# Reshaping a minibinder for a phage tail terminator

The surface this binder covers is a stretch of β-strands, bordered by loops, on the tail terminator protein of a Caudoviricetes phage. Hydrophobic side chains lie among polar and charged ones, and the 72-residue minibinder starts with its first helix laid across them. Every structure and outcome here comes from computation, not experiment.

Target sequence: MIDANTLCFPNNVVDFLAIALEGIDPDSRIKKRPIADTDDTQTIAVFPVAWSPNNDSMEMQGRRNEPTLQRYVIMAQSFIADMDEERGIRAHSLLAARVRHTLYRGEAVALNLPTLKVTFEDTAGSVEERVARWGITGQDYMNNQVPSTGKNLFLSTTEIFVETEFV

Starting binder: MPRPPRSREEERENRRLLFHFLYQQQMNLLAGVPSGLTAEDIVANYGESLREGLSFEEQKRRYEELERRARQ

Structure prediction before any mutation:
Amino acid sequence: MIDANTLCFPNNVVDFLAIALEGIDPDSRIKKRPIADTDDTQTIAVFPVAWSPNNDSMEMQGRRNEPTLQRYVIMAQSFIADMDEERGIRAHSLLAARVRHTLYRGEAVALNLPTLKVTFEDTAGSVEERVARWGITGQDYMNNQVPSTGKNLFLSTTEIFVETEFV
Amino acid sequence: MPRPPRSREEERENRRLLFHFLYQQQMNLLAGVPSGLTAEDIVANYGESLREGLSFEEQKRRYEELERRARQ
Repeated sequence: MIDANTLCFPNNVVDFLAIALEGIDPDSRIKKRPIADTDDTQTIAVFPVAWSPNNDSMEMQGRRNEPTLQRYVIMAQSFIADMDEERGIRAHSLLAARVRHTLYRGEAVALNLPTLKVTFEDTAGSVEERVARWGITGQDYMNNQVPSTGKNLFLSTTEIFVETEFV
Repeated sequence: MPRPPRSREEERENRRLLFHFLYQQQMNLLAGVPSGLTAEDIVANYGESLREGLSFEEQKRRYEELERRARQ
């Protein structure tokens, strides 16, 4: 029987990273979608943004029995809203640093993300997708201001890649 | 026989440009500032630029031109 509820690998990465990020602030709710409002003064979000086959080897193959490398891109957003610009900049710099440290140097991520696996069935049998490598490509900052209130908005985006293989 | 160079760095630069405009649009929406471009416009421009083989600078100029026209 084919399991119609096969789990999507990037959703498993997002769920795992959301748990790892909960330790940054008990009052922060980790959203699994892009930040969409300014109601909270501090917000963290994690969500998938891209998938691509890994073309580096020129060995991409559609056969189910051979490893196929894939690359997922996951984004983590950190957001601060503050009426005071200097306070907001400093709070946001700290939040962004805690996020990248957790994702890059945090023990929970470094030890456990490489062990993520998804098993599913197809007509050829059981197939496993597992992490081959992963990393952080960078972190960018942006800011803006709400014209009507003068509220300052600070956003950082941390880009994570996860490459997988099928076994 | 020479082949056009295929740069992985250029592909990465083009993708970085795409994300820059997507997140800038997100911030404009959060601030309540007129964006000028939708996410759909930004993604469509990226796809056209890939099909046409545009350089980073050509793609950047198209984003900026589209943004300017959308604000008027």

## Trial 1: Met27→Asn + Leu30→Ala

In the prediction, the Met27→Asn + Leu30→Ala variant seems to bind less strongly than the starting design. On helix 1, Met27 lies against target Met142, Asn143, Asn144, Leu153 and Leu155, while Leu30 covers the target loop from Ile35 to Thr38. The variant cannot be placed reliably, so lost hydrophobic packing is only an inference. Neither change is kept.

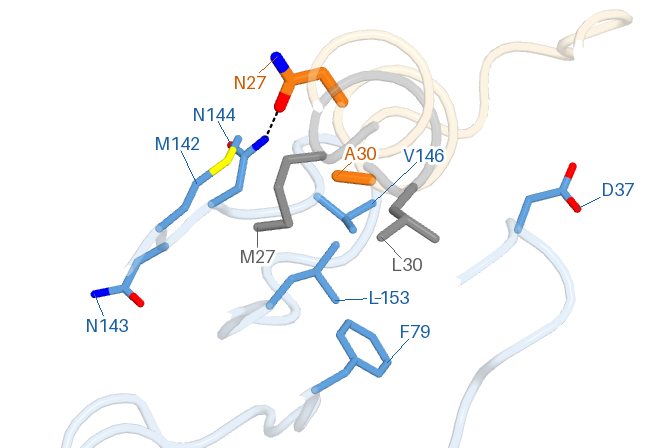
Met27→Asn + Leu30→Ala near target Asp37, Met142 and Leu153, with old side chains gray, new ones orange and target residues blue. Here and below, any dashes link polar atoms that lie close in one sampled model; only those that persist from model to model count as bonds in the text.

## Trial 2: Leu30→Met

Against the starting design, Leu30→Met likely loses on predicted binding and is dropped. Its placement is uncertain, but since methionine is also hydrophobic, the target loop may prefer leucine's compact, branched shape.

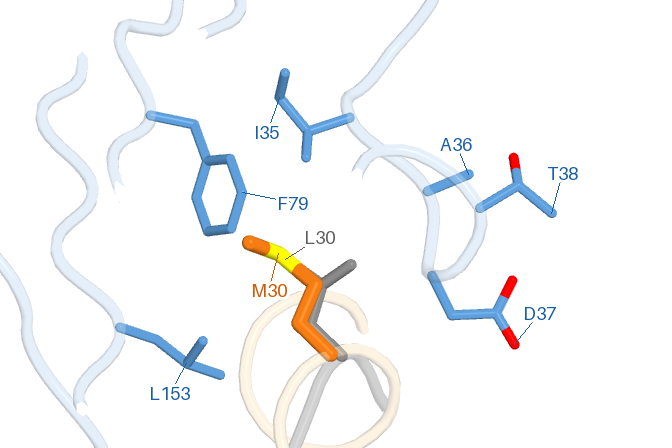
Leu30→Met beside target Ile35 to Thr38 and Phe79.

## Trial 3: Tyr23→Phe + Gly47→Ala

There is reason to expect that Tyr23→Phe + Gly47→Ala makes binding much stronger. Without its hydroxyl, the helix 1 ring leaves target Met75, keeps Met142 and Thr157, and adds Asp140, Tyr141, Leu155 and Ser156. On helix 2, Ala47 reaches target Val49 and Ala50, where glycine had no lasting contact.

The whole binder also shifts: its Arg15 forms a salt bridge with target Glu159, and its Phe19 moves from target Val49 to Met75 and Asp140, although its Asn28 loses a hydrogen bond to target Asn144. Neither change can take sole credit, and both carry forward.

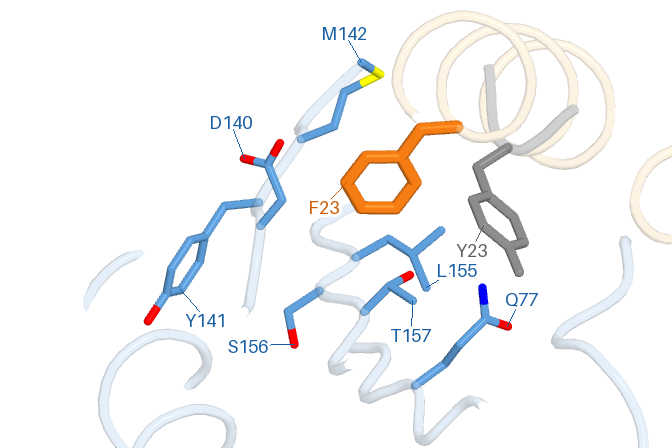
Tyr23→Phe among target Asp140, Met142, Leu155 and Thr157.

## Trial 4: Pro5→Lys

Introducing Pro5→Lys increases the binder's predicted affinity, and the change is kept. Neither residue at this loop position holds on to the target. A salt bridge appears elsewhere, between binder Glu40 and target Arg33, but the contacts do not explain how.

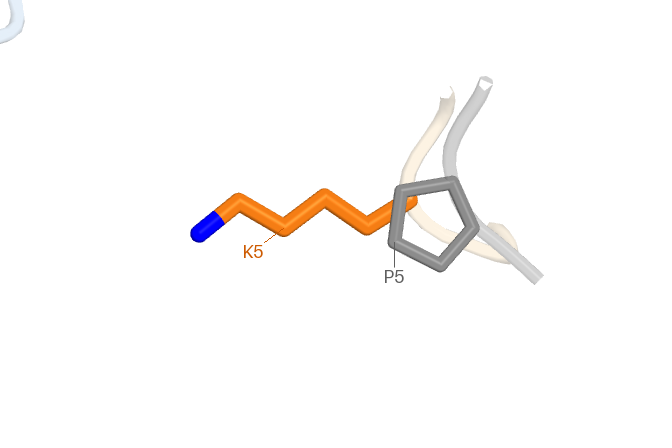
Pro5→Lys, with no target residue close enough to draw.

## Trial 5: Met27→Phe + Ala31→Asn + Tyr46→Arg + Leu50→Met

For Met27→Phe + Ala31→Asn + Tyr46→Arg + Leu50→Met, computed binding shows a large loss relative to the best design so far. Beforehand, Ala31 skims the target near Asn144. On helix 2, Tyr46 rests on target Val49 and Met75 and hydrogen-bonds to Glu159, while Leu50 meets target Val73. A rigid ring at 27 or a charge at 46 could spoil the packing, but no dependable pose tells us which. All four are discarded.

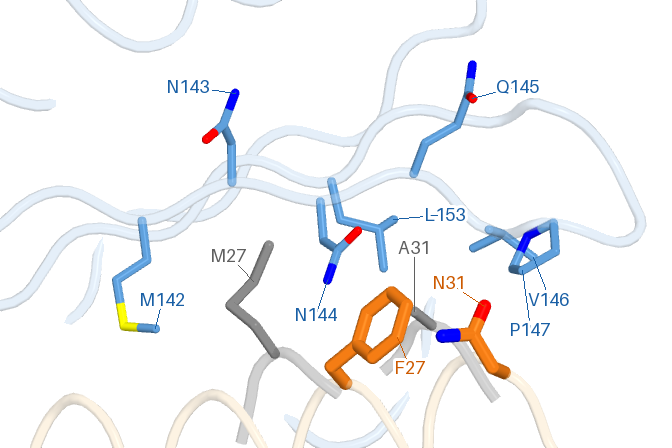
Met27→Phe and Ala31→Asn along target Met142 to Pro147.

## Trial 6: Phe19→Pro + Phe23→Leu + Glu40→Ile + Ala47→Leu

As modelled, the Phe19→Pro + Phe23→Leu + Glu40→Ile + Ala47→Leu variant seems to bind far less strongly than the best design so far. It removes two rings from the target's strands and the charge paired with target Arg33, and adds bulk near target Val49. Proline, lacking a backbone amide hydrogen, may also disrupt helix 1. The new contacts are unresolved, and nothing is kept.

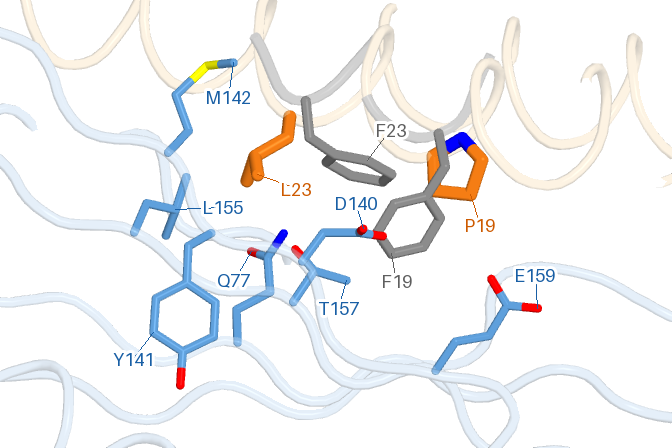
Phe19→Pro and Phe23→Leu near target Asp140, Met142 and Thr157.

## Trial 7: Phe19→Asn + Met27→Tyr + Asn28→Tyr + Ala31→Ser

Against the best design so far, Phe19→Asn + Met27→Tyr + Asn28→Tyr + Ala31→Ser likely loses heavily on predicted binding and is set aside. Binder Asn28 and Ala31 only graze the target, whereas Phe19 and Met27 are well packed. That makes the latter pair the likelier cause, though there is no trustworthy complex to inspect.

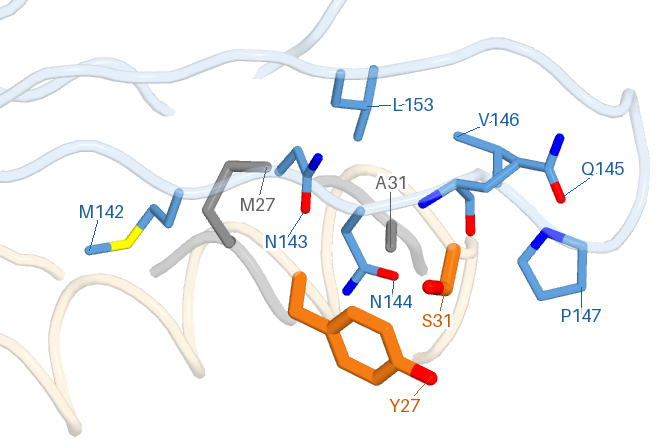
Met27→Tyr and Ala31→Ser, laid onto the earlier design's pose, near target Met142, Asn144 and Leu153.

## Trial 8: Glu9→Arg + Leu17→Gln + Phe23→Asn + Ala47→Gly

We can expect Glu9→Arg + Leu17→Gln + Phe23→Asn + Ala47→Gly to make binding stronger. Asn23 keeps the ring's contact with target Met142 and hydrogen-bonds to Asp140 and Thr157, which suggests that an amide suits this partly polar spot. Gly47 loosens its contact with target Val49 and Ala50, and helix 1 positions 9 and 17 stay off the interface.

Elsewhere, binder Phe19 reaches target Gln139, binder His20 meets Met142, and binder Arg51 hydrogen-bonds to the backbone of target Trp51. The four changes cannot be separated, and all carry forward.

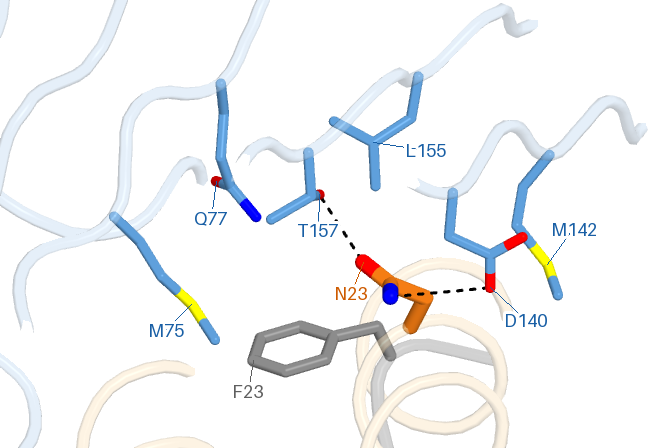
Phe23→Asn beside target Asp140, Met142 and Thr157.

## Trial 9: Leu30→Asn + Arg51→Leu

Introducing Leu30→Asn + Arg51→Leu sharply decreases predicted affinity, so neither stays. Asparagine puts a polar group where leucine covered target Ile35, Ala36, Asp37 and Phe79, and a leucine side chain at 51 cannot hydrogen-bond to target Trp51. Either could matter, but the variant's placement is too uncertain to say.

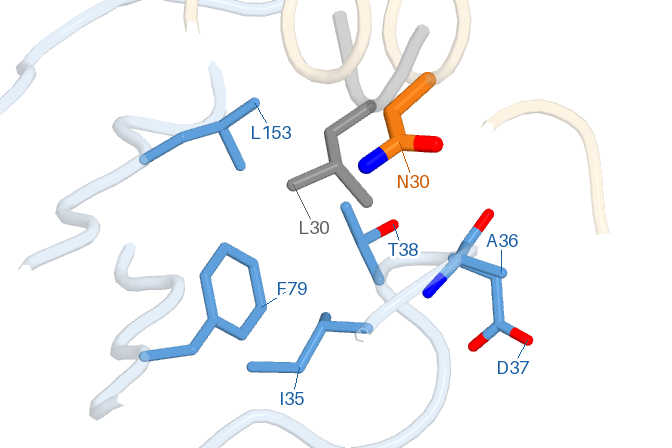
Leu30→Asn, laid onto the earlier design's pose, near target Ile35 to Thr38 and Phe79.

## Trial 10: Leu22→Ala + Gln59→Ser

When binding is computed for Leu22→Ala + Gln59→Ser, the result is a gain over the best design so far, and both are kept. Trimming Leu22 on helix 1 removes its contact with target Met75, while position 59 on helix 3 has no stable contact either way. Binder Leu30 regains target Thr38, and binder Arg51 loses its hydrogen bond. These contacts do not readily explain the gain.

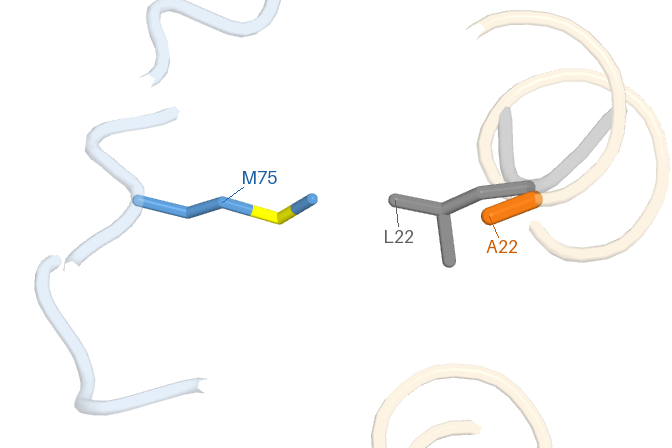
Leu22→Ala beside target Met75.

## Trial 11: Leu50→Met + Arg51→His

The Leu50→Met + Arg51→His variant seems, by prediction, to bind about as strongly as the best design so far. Methionine preserves leucine's hydrophobic contact with target Val73, and histidine settles against target Ser52, which arginine only brushed. This part of helix 2 appears tolerant, but neither change is adopted.

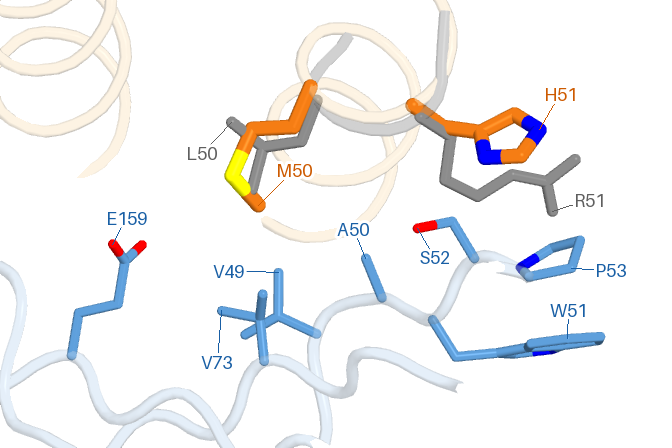
Leu50→Met + Arg51→His near target Ser52 and Val73.

## Trial 12: His20→Asn + Gln26→Lys

Against the best design so far, His20→Asn + Gln26→Lys likely loses on modelled binding and is dropped. On helix 1, His20 hydrogen-bonds to target Asp140 and leans on Met142, but Asn20 hardly reaches either. Lys26 retains glutamine's hydrogen bonds to target Gln77 and the Ile35 backbone. Packing also thins at binder positions 27, 30 and 31, so the cost may be spread along the helix.

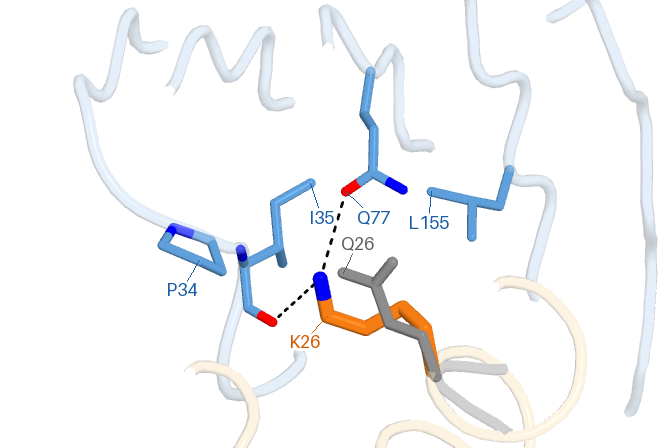
Gln26→Lys near target Ile35, Gln77 and Leu155.

## Trial 13: His20→Arg + Gln26→Met

There is reason to expect that His20→Arg + Gln26→Met makes binding neither stronger nor weaker. Both new side chains touch the target only lightly, giving up the hydrogen bonds to Asp140, Ile35 and Gln77. Those bonds therefore look dispensable, which cautions against blaming trial 12 on the lost Asp140 bond alone. The pair is not kept.

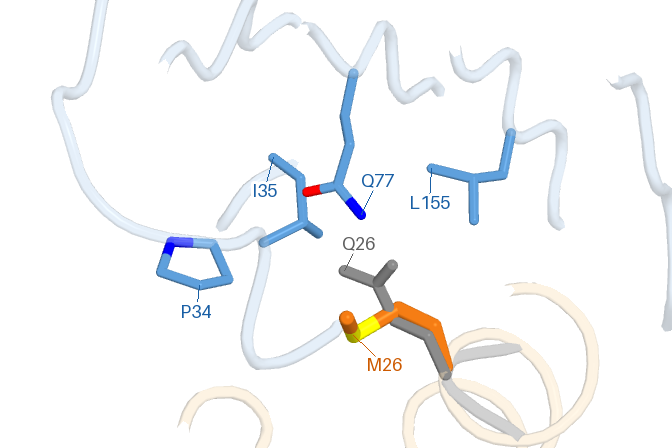
Gln26→Met near target Pro34, Ile35, Gln77 and Leu155.

## Trial 14: Tyr46→Lys + Leu50→Met

Introducing Tyr46→Lys + Leu50→Met decreases computed affinity, and both are discarded. Lys46 still touches target Val49 and Met75 and replaces tyrosine's hydrogen bond to Glu159 with a salt bridge. Binder Arg15 loses its own bridge to that residue, so the two positive charges may compete. Met50 keeps target Val73 and was tolerated in trial 11, making lysine the likelier cause.

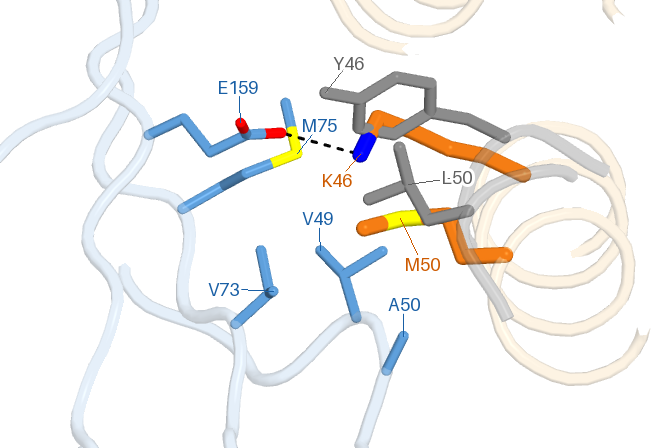
Tyr46→Lys + Leu50→Met near target Val49, Val73, Met75 and Glu159.

## Trial 15: His20→Arg + Asn23→Gln + Val33→Leu + Glu40→Asp

For His20→Arg + Asn23→Gln + Val33→Leu + Glu40→Asp, predicted binding comes out level with the best design so far, which stays. Gln23 keeps the hydrogen bond to target Thr157, and Asp40 keeps the salt bridge to target Arg33, suggesting that the functional group matters more than chain length at these sites. Arg20 again makes only glancing contact, and loop position 33 remains unengaged.

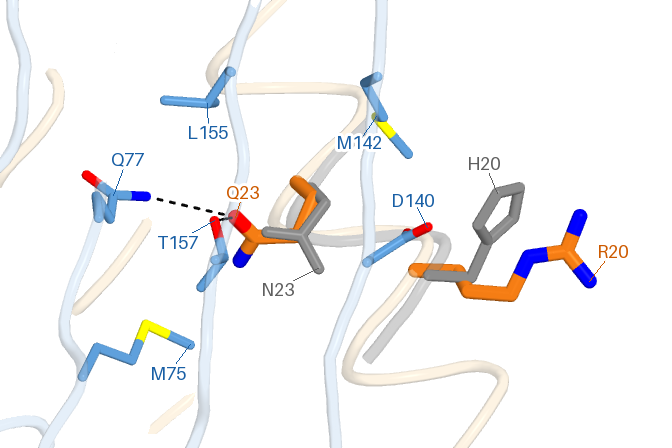
His20→Arg and Asn23→Gln near target Asp140, Met142 and Thr157.

## Trial 16: Asn28→Glu

As modelled, the Asn28→Glu variant seems to bind about as strongly as the best design so far, and it is not adopted. Glutamate gives up asparagine's faint contact with target Asn144, which probably contributes little.

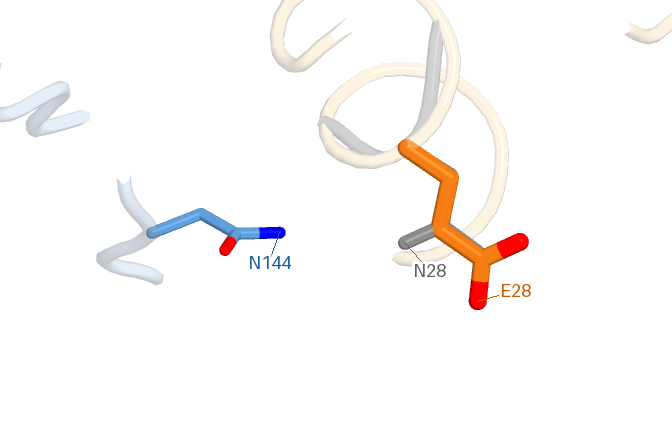
Asn28→Glu near target Asn144.

## Trial 17: Gln24→Glu + Glu52→Asn

Against the best design so far, Gln24→Glu + Glu52→Asn likely ties on predicted binding. Position 24 on helix 1 eases away from target Met142, and position 52 on helix 2 has no regular partner before or after. Both appear peripheral, and neither change is kept.

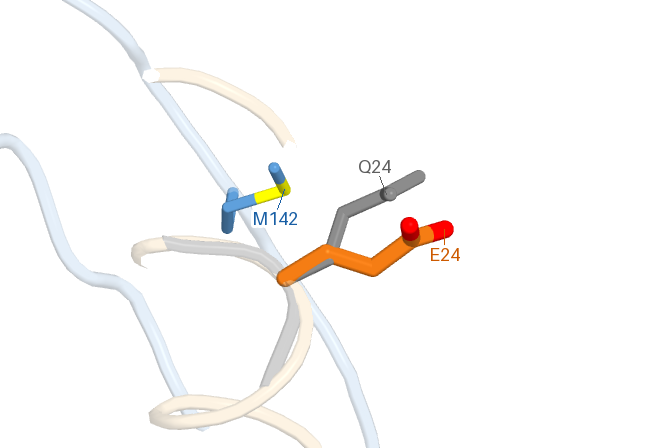
Gln24→Glu beside target Met142.

## Trial 18: Phe19→Lys + Val43→Met + Tyr46→Leu + Gly47→Tyr

We can expect Phe19→Lys + Val43→Met + Tyr46→Leu + Gly47→Tyr to make binding much weaker. Phe19 spans target Met75, Gly138, Gln139, Asp140, Thr157 and Glu159, whereas Lys19 keeps only Glu159, forming a salt bridge as binder Arg15 loses its own. On helix 2, Met43 loses target Val49, and Leu46 loses target Met75 and Glu159. Tyr47 sits against target Val49 and Ala50, apparently too little to offset the lost packing. The set is discarded.

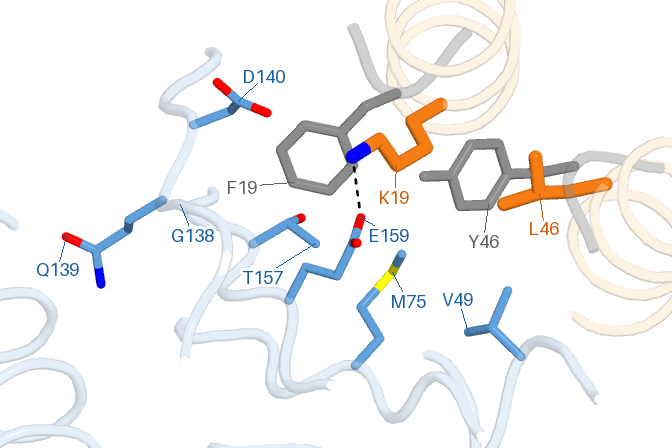
Phe19→Lys and Tyr46→Leu near target Val49, Met75, Asp140 and Glu159.

## The final design

The best design overall comes from trial 10 and is predicted to bind far more strongly than the start. It carries Pro5→Lys + Glu9→Arg + Leu17→Gln + Leu22→Ala + Tyr23→Asn + Gln59→Ser, with position 47 back at glycine.

Final binder: MPRPKRSRREERENRRQLFHFANQQQMNLLAGVPSGLTAEDIVANYGESLREGLSFEESKRRYEELERRARQ

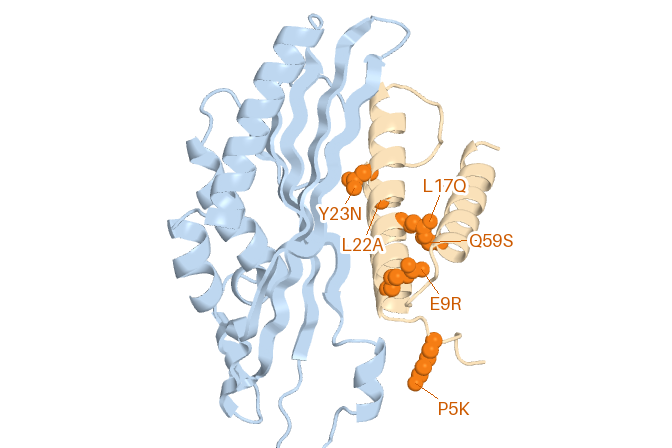
The final complex, with the target pale blue, the binder pale orange and side chains that differ from the start as orange spheres.

## What this target wants from a binder

The predictions favor hydrophobic anchors along helix 1: Phe19 over target Met75 and the neighboring strands, flexible Met27 between target Met142 and Leu153, and branched Leu30 against the target's Ile35 loop. On helix 2, they favor aromatic Tyr46 across target Val49, Met75 and Glu159, flanked by Val43 and by leucine or methionine at 50. Of these anchors only Leu30 is tested alone, so the others rest on combined changes.

Around the anchors, the favored designs place an amide at 23 by target Thr157, Arg15 opposite target Glu159, and an acid at 40 opposite target Arg33. Position 47 stays small, while 20, 24, 26 and 28 accept some substitutions.

The predictions argue against proline within helix 1, polar or bulkier replacements at 27 and 30, and trading the rings at 19 or 46 for positive charges, whose new salt bridges appear to displace an existing one.